Substitutions in a minibinder designed against a bacterial phosphodiesterase

Target, a bacterial phosphodiesterase (possibly a single domain): MKDTLERYLKRLEELEDIVNSFEAVNKSYAIQAGREVRVFVDSDKVDDYGAAKIAKDIATKIEEELKYPGEIKVNVLRETRSIEYAR

Starting minibinder: NNESEEEELEEEIKEAEEFEELIKLFKKIMKEIIRDVEEDLREYLKSPDPSEESIEFKKEIIEELKKDKKEIGPEFTKYADELKKKIERRKKKQ

Predicted complex (target, then binder):
């Protein structure tokens, strides 16, 4: 039981490190006990084709660098933000 | 003998303490991640024309993280409680 929790926490850290190594990624979150990672990219920097490529590239890097029992789903969403500050 | 039982008990106490620390770390990590997504959603809703797809995507992340915390955490807590009870029973036999 302790080893299972340690492996889960380590997998979350490793997933974060891999996904954040991609410069286009704004934020990412591992869900479903680390079996899915949801990734946000800037729509200003990445079109639909680029988002699909990033998803594939992230999945490939996960496959290369992590040992895990089963599949990890990579789900990429393009997001547009406009933020203004009152001065 | 008694020395062997004391060494075994001491080792089990150490393991229980380490496991409790891991459970605290897990709860802290999950709480921080959930808070981060909730804050991200609140900030995103201030956008002039927030995408319904993005809103739903973020809401699903929050729901799944809360589910992970709710389902994963109690199983580990139950195990830790059982370990503590085992230790207490052995102390009372002494």
């Amino acid at each position: 039981m302790k080893d299972t929790l340690e492996r889960y926490l380590k997998r979350l850290e490793e997933l974060e490190d891999i996904v954040n190594s991609f410069e286009a990624v704004n934020k990412s979150y591992a869900i479903q006990a680390g079996r899915e990672v949801r990734v946000f990219v800037d729509s200003d920097k990445v079109d639909d084709y680029g988002a699909a490529k990033i998803a594939k590239d992230i999945a490939t890097k996960i496959e290369e660098e992590l040992k895990y029992p089963g599949e990890i789903k990579v789900n990429v969403l393009r997001e547009t933000r406009s933020i203004e500050y009152a001065r | 003998n008694n020395e062997s039982e004391e060494e075994e008990l001491e080792e089990e106490i150490k393991e229980a303490e380490e496991f409790e620390e891991l459970i605290k770390l897990f709860k802290k990590i999950m709480k921080e991640i959930i808070r981060d997504v909730e804050e991200d959603l609140r900030e995103y809703l201030k956008s002039p024309d927030p995408s319904e797809e993005s809103i739903e995507f973020k809401k699903e992340i929050i729901e799944e993280l809360k589910k992970d915390k709710k389902e994963i955490g109690p199983e580990f807590t139950k195990y830790a409680d059982e370990l503590k009870k085992k230790i207490e029973r052995r102390k009372k036999k002494q």

All structures and outcomes described here were computed by structure prediction, and none was measured in an assay.

1. The first mutant introduced p.Phe19Ile, p.Ile23Val and p.Phe57Tyr into the starting binder, which served as the template, and predicted binding was weaker. In the first helix, Phe19 had rested against target Met1, Lys2 and Leu5, whereas isoleucine reached only Lys2. Position 23 remained peripheral. In the second helix, Tyr57 kept its neighbours and added hydrogen bonding to target Asn75. The reduced packing at position 19 may have outweighed this, but the effects could not be separated.

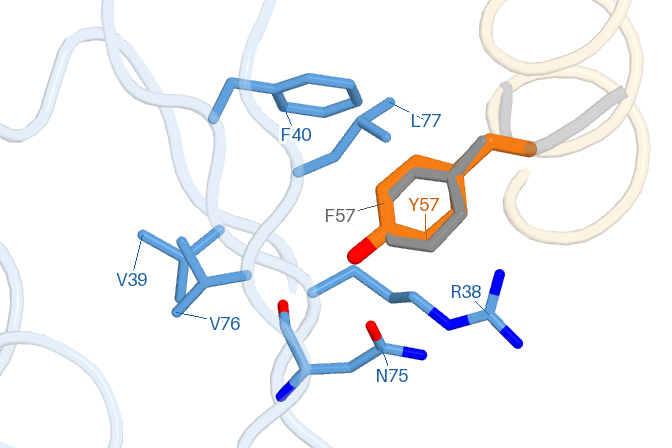
Binder substitution p.Phe57Tyr beside target Arg38, Phe40, Asn75 and Leu77, with the old side chain in gray, the new one in orange and target residues in blue. Throughout, dashed lines are the polar contacts of just the one model drawn; some don't hold up in repeat predictions, and the text doesn't count them.

2. With p.Phe57Gly, the modelled interaction was essentially unchanged, and the template was kept. The ring had covered Arg38, Phe40, Asn75 and Leu77 on the target's strands, while glycine only grazed Arg38. Binder Ile33, Glu53 and Lys58 also lost packing. The contacts did not explain why so large a loss was tolerated.

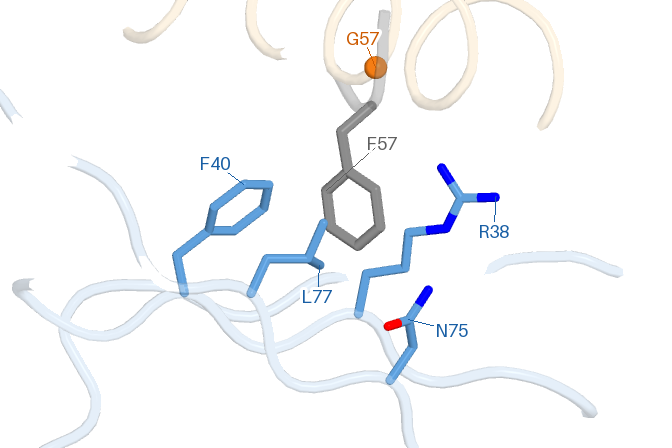
Binder substitution p.Phe57Gly with target Arg38, Phe40, Asn75 and Leu77.

3. The substitution p.Ile33Ala was predicted to strengthen binding, and this mutant became the template. Isoleucine in the first helix had leaned on Tyr29 of a target strand, which alanine scarcely reached. No new contact accounted for the gain. Alanine favours helices more than β-branched isoleucine does, and its small size may also have eased crowding beside the ring.

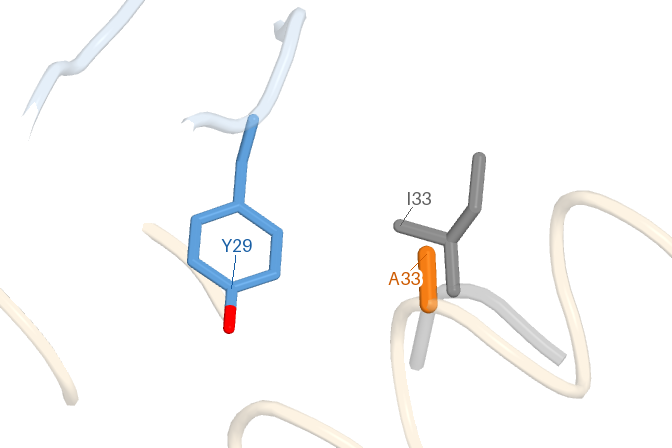
Binder substitution p.Ile33Ala with target Tyr29.

4. Combining p.Met30His and p.Ile72His made the modelled interaction stronger, and both were carried forward. Met30 in the first helix had hardly reached target Tyr8, but histidine lay against it and formed a hydrogen bond. In the second helix, His72 kept isoleucine's contact with Tyr8 while losing that with target Ala33. Polar rings plausibly suited a tyrosine, which offers both an aromatic face and a hydroxyl, although neither substitution was tested alone.

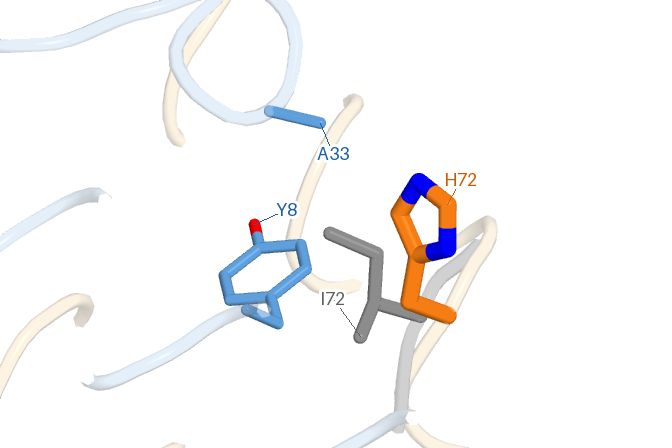
Binder substitution p.Ile72His with target Tyr8 and Ala33.

5. Predicted binding was stronger for the mutant carrying p.Glu15Asp, p.Ile23Leu and p.Lys27Phe, all in the first helix, and it replaced the template. Glu15 had made only glancing contact with target Lys2, whereas the shorter aspartate formed a salt bridge with it. Leu23 stayed at the margin of target Leu5, and binder position 27 had no consistent partner before or after. Binder Ala33 now settled against target Tyr29. The salt bridge was the most direct explanation, but the other substitutions may have contributed through the binder's fold.

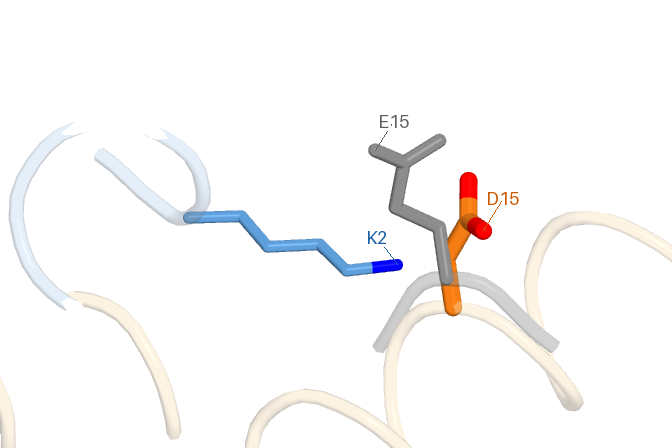
Binder substitution p.Glu15Asp with target Lys2.

6. Together, p.Phe19Met and p.Glu64Asp were expected to hurt binding and were not retained. Methionine preserved the contacts with target Lys2 and Leu5 but not Met1. Asp64, in the second helix, stayed against target Ile31 and Gln32 and gained hydrogen bonds to Gln32. Meanwhile, binder Asp68 lost its hold on the backbone of target Gln32 and Ala33 and bonded to target Tyr8 instead. Either substitution could have been responsible.

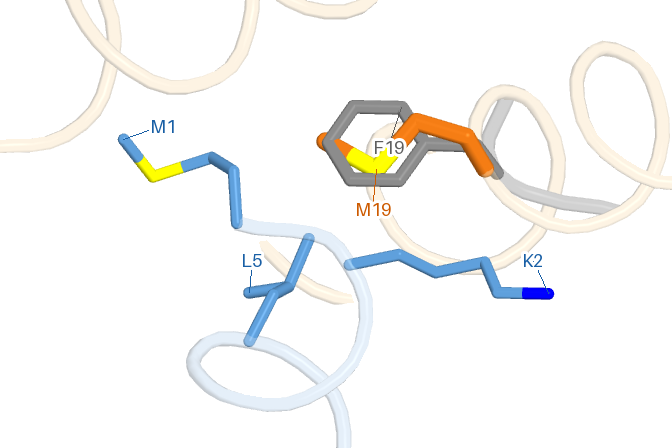
Binder substitution p.Phe19Met with target Met1, Lys2 and Leu5.

7. On its own, p.Glu64Asp weakened the modelled interaction, so the template kept glutamate. Aspartate again hydrogen-bonded to target Gln32, and binder Asp68 again lost its packing and backbone bond with that residue. Binder His72 also left target Tyr8. The shorter acid appeared to gain its bonds at a neighbour's expense, which could also account for the preceding result.

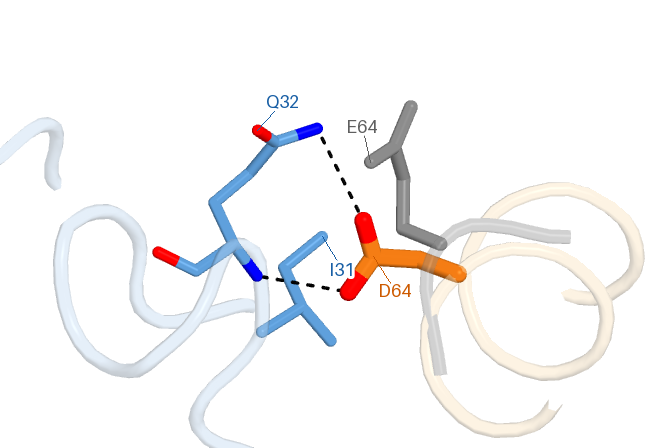
Binder substitution p.Glu64Asp with target Ile31 and Gln32.

8. The pair p.Asp40Ser and p.Ser54Ala made little difference to predicted binding and was set aside. Asp40 in the first helix had formed salt bridges with target Lys27 and Arg81, but also lay near the like-charged target Glu79. Serine made no lasting contact, and binder Asp36 took up the bridge to Lys27. Position 54 remained at the fringe of target Leu77. The replacement bridge and relief of repulsion may have offset the loss.

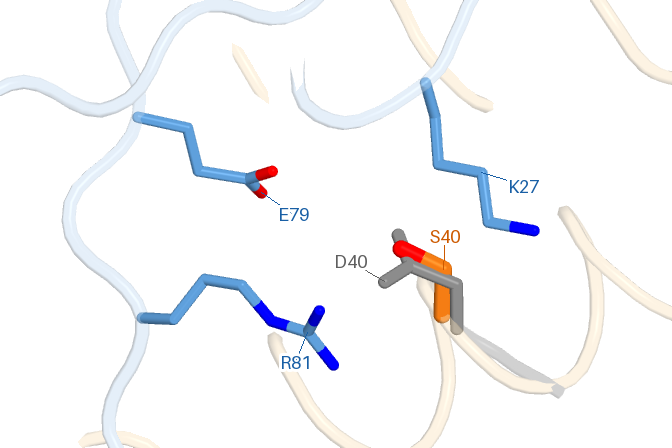
Binder substitution p.Asp40Ser with target Lys27, Glu79 and Arg81.

9. A mutant with p.Asp36Glu and p.Ile61Thr was predicted to bind about as well as the template, which was kept. The longer Glu36 retained the hydrogen bond to target Tyr29, added packing against it and bridged to target Lys27, as binder Asp40 lost its own bridge there. In the second helix, Thr61 gave up isoleucine's contact with target Phe40 but hydrogen-bonded to target Arg38. Both changes looked like even exchanges.

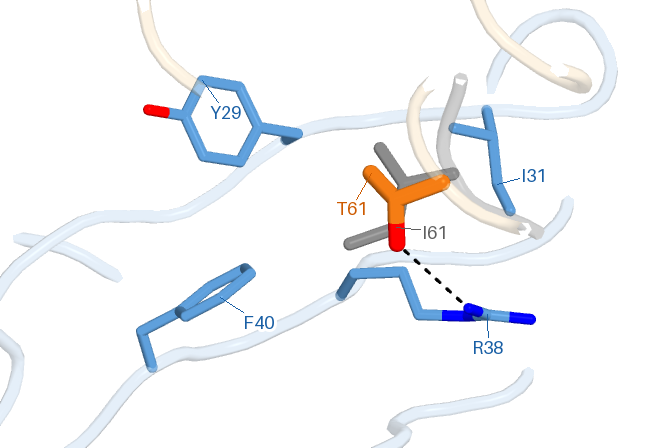
Binder substitution p.Ile61Thr with target Tyr29, Ile31, Arg38 and Phe40.

10. With p.Phe26Tyr, the modelled interaction became much weaker, and the mutant was discarded. Like phenylalanine, the new ring in the first helix lay against Leu5 and Tyr8 of the target's helix. However, binder Ala33, His72 and Phe76 lost contact with target Tyr29, Tyr8 and Thr4, respectively. The added hydroxyl probably fitted poorly in a snug, nonpolar site and disturbed the surrounding packing.

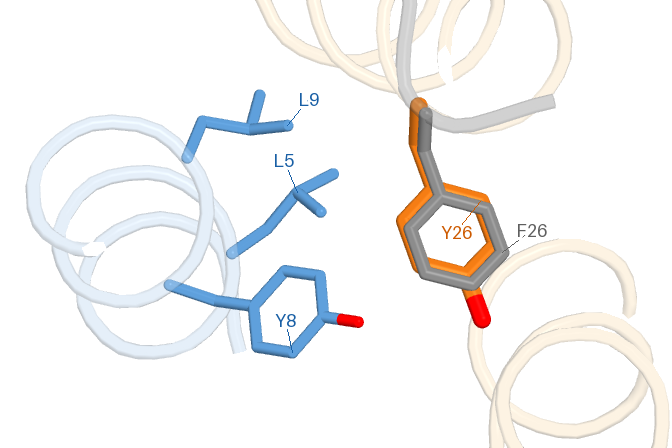
Binder substitution p.Phe26Tyr with target Leu5, Tyr8 and Leu9.

11. The combination of p.Phe26Ile and p.Tyr79Ile was predicted to weaken binding greatly and was not adopted. Ile26 touched target Leu9 as well as Leu5 and Tyr8, but binder Leu22 lost Leu9 and binder Asp15 lost its salt bridge to target Lys2. Ile79, in the second helix, still met target Met1. Given the preceding mutant, position 26 was the likelier cause, suggesting that shape mattered there as well as hydrophobicity.

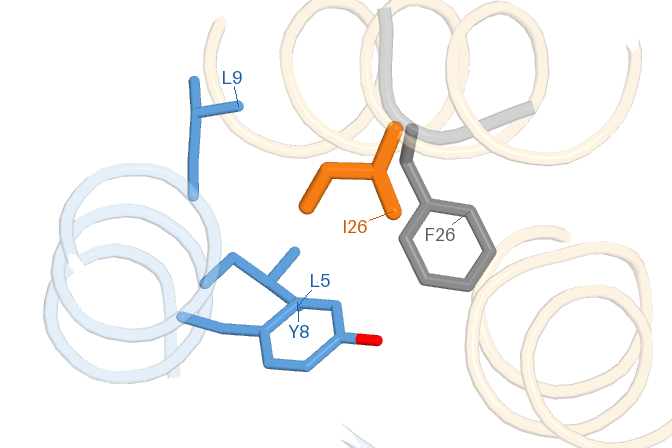
Binder substitution p.Phe26Ile with target Leu5, Tyr8 and Leu9.

12. Predicted binding stayed about level with p.Tyr79Gln, and the template remained in place. Glutamine did not maintain tyrosine's contact with target Met1. Binder Phe76 also left Met1 and gained target Tyr8, while binder His72 reached target Ala33. Covering the target's terminal methionine thus seemed dispensable, at least when neighbours could adjust.

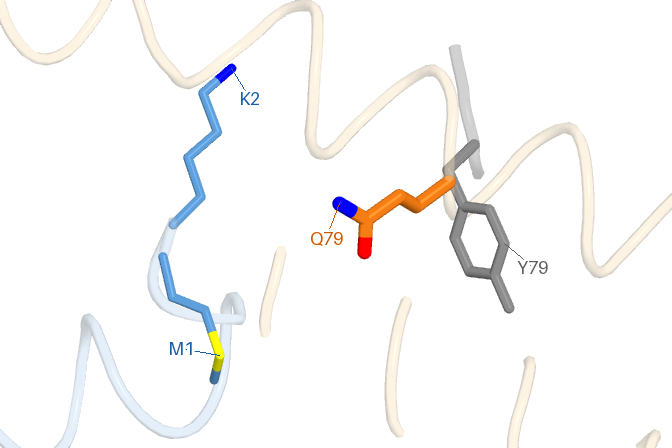
Binder substitution p.Tyr79Gln with target Met1 and Lys2.

13. Introducing p.Phe19Met, p.Lys69Leu and p.Tyr79Gln had no appreciable effect on the modelled interaction, and none was kept. Binder Met19 and Phe76 lacked the template's contacts with target Met1, although Gln79 touched it this time. Position 69 in the second helix had no stable target partner. Binder Leu23 and Phe76 gained packing with target Leu5 and Tyr8, respectively, which may have compensated.

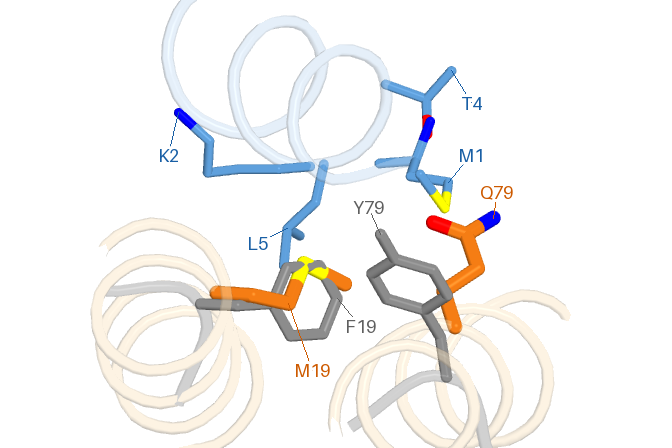
Binder substitutions p.Phe19Met and p.Tyr79Gln with target Met1, Lys2, Thr4 and Leu5.

14. For the mutant combining p.Asp40Glu, p.Ile61Thr and p.Asp68Asn, predicted binding was far weaker, and the template was retained. Glu40 kept the bridge to target Lys27 and stayed near target Glu79, but lost target Arg81. Thr61 again traded target Phe40 for a hydrogen bond to Arg38. Asn68, in the second helix, still bonded to the backbone of target Gln32 and Ala33, though its packing moved from Gln32 to Ile31. Since Thr61 and the loss of Asp40 had been tolerated elsewhere, removing the charge at position 68 was a plausible cause. The longer acid at position 40, or the combination, could not be excluded.

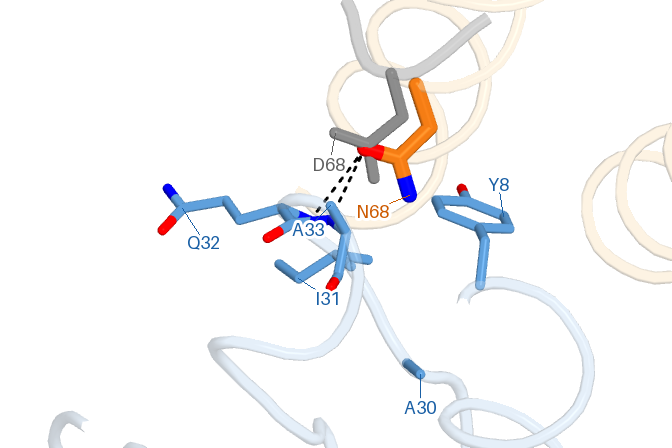
Binder substitution p.Asp68Asn with target Tyr8, Ile31, Gln32 and Ala33.

15. The pairing of p.Phe19Met with p.Lys31Arg was expected neither to help nor to hurt, and was not carried forward. Methionine once more held target Lys2 and Leu5 without Met1, and position 31 in the binder's first helix made no persistent target contact. A flexible hydrophobic residue therefore seemed adequate at position 19 when it still reached Leu5, as isoleucine had not.

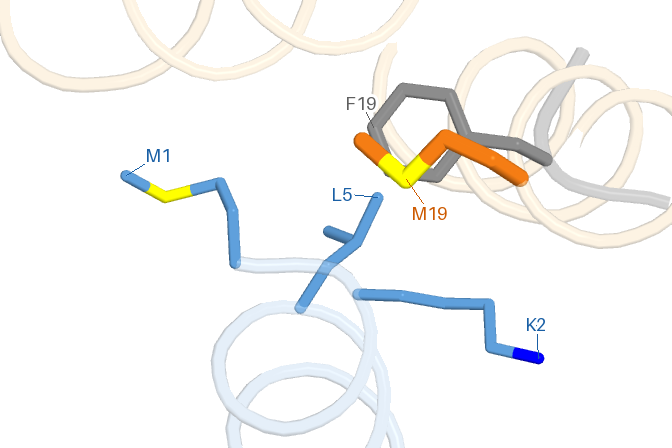
Binder substitution p.Phe19Met with target Met1, Lys2 and Leu5.

16. With p.Ile61Thr and p.Lys86Glu, the modelled interaction was comparable to that of the template, which stood. Threonine stayed against target Tyr29 and replaced packing on target Arg38 and Phe40 with a hydrogen bond to Arg38. Position 86 in the second helix engaged no target residue with either charge. The result supported the inference that position 61 could accept a small polar side chain.

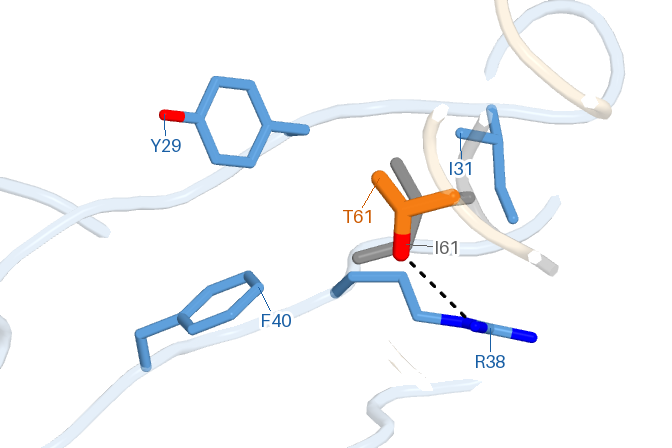
Binder substitution p.Ile61Thr with target Tyr29, Ile31, Arg38 and Phe40.

17. The substitution p.Phe76Asn was predicted to weaken binding and was not kept. The ring in the second helix had spanned target Met1, Thr4 and Leu5, whereas asparagine reached only Leu5. Binder Ala33 also lost contact with target Tyr29. A small amide was probably a poor cover for this largely nonpolar patch.

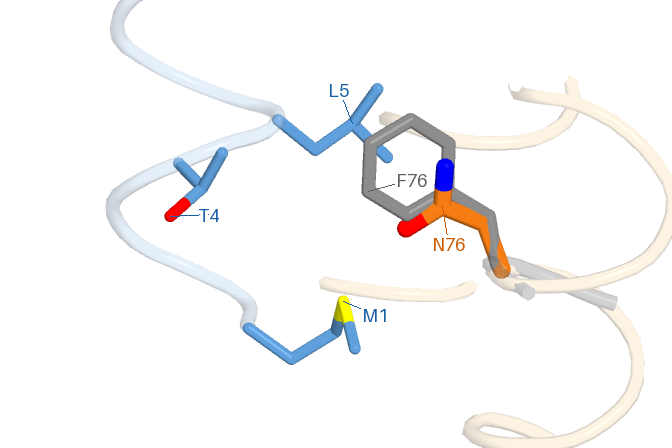
Binder substitution p.Phe76Asn with target Met1, Thr4 and Leu5.

The best design overall was mutant 5, which carried p.Glu15Asp, p.Ile23Leu, p.Lys27Phe, p.Met30His, p.Ile33Ala and p.Ile72His. Its interface was modelled with confidence, and its predicted binding was much stronger than that of the starting binder.

Final minibinder: NNESEEEELEEEIKDAEEFEELLKLFFKIHKEAIRDVEEDLREYLKSPDPSEESIEFKKEIIEELKKDKKEHGPEFTKYADELKKKIERRKKKQ

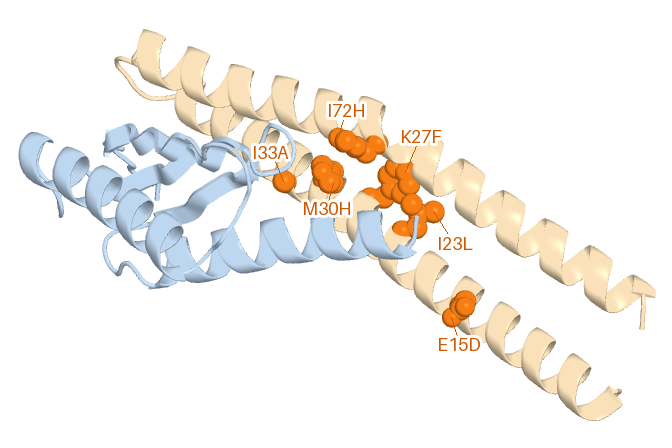
The final complex, with the target in pale blue, the binder in pale orange and side chains that differ from the start as orange spheres.

The predictions favoured close hydrophobic packing on the target helix around Leu5 and Tyr8, with phenylalanine at binder positions 26 and 76 and phenylalanine or methionine at 19. They also favoured a small side chain at binder position 33, facing target Tyr29. Histidines at 30 and 72 beside target Tyr8, and aspartate at 15 opposite target Lys2, belonged to favourable combinations. Near the target's Gln32–Ala33 loop, the preference was for binder Glu64 and, less certainly, Asp68.

Binder positions 36, 40, 57, 61 and 79 each tolerated at least one replacement, so numerous contacts did not necessarily mark an essential residue. The predictions argued against tyrosine, and probably isoleucine, at position 26, a small polar residue at 76, and a shorter acid at 64, whose new hydrogen bonds came at the apparent cost of existing ones.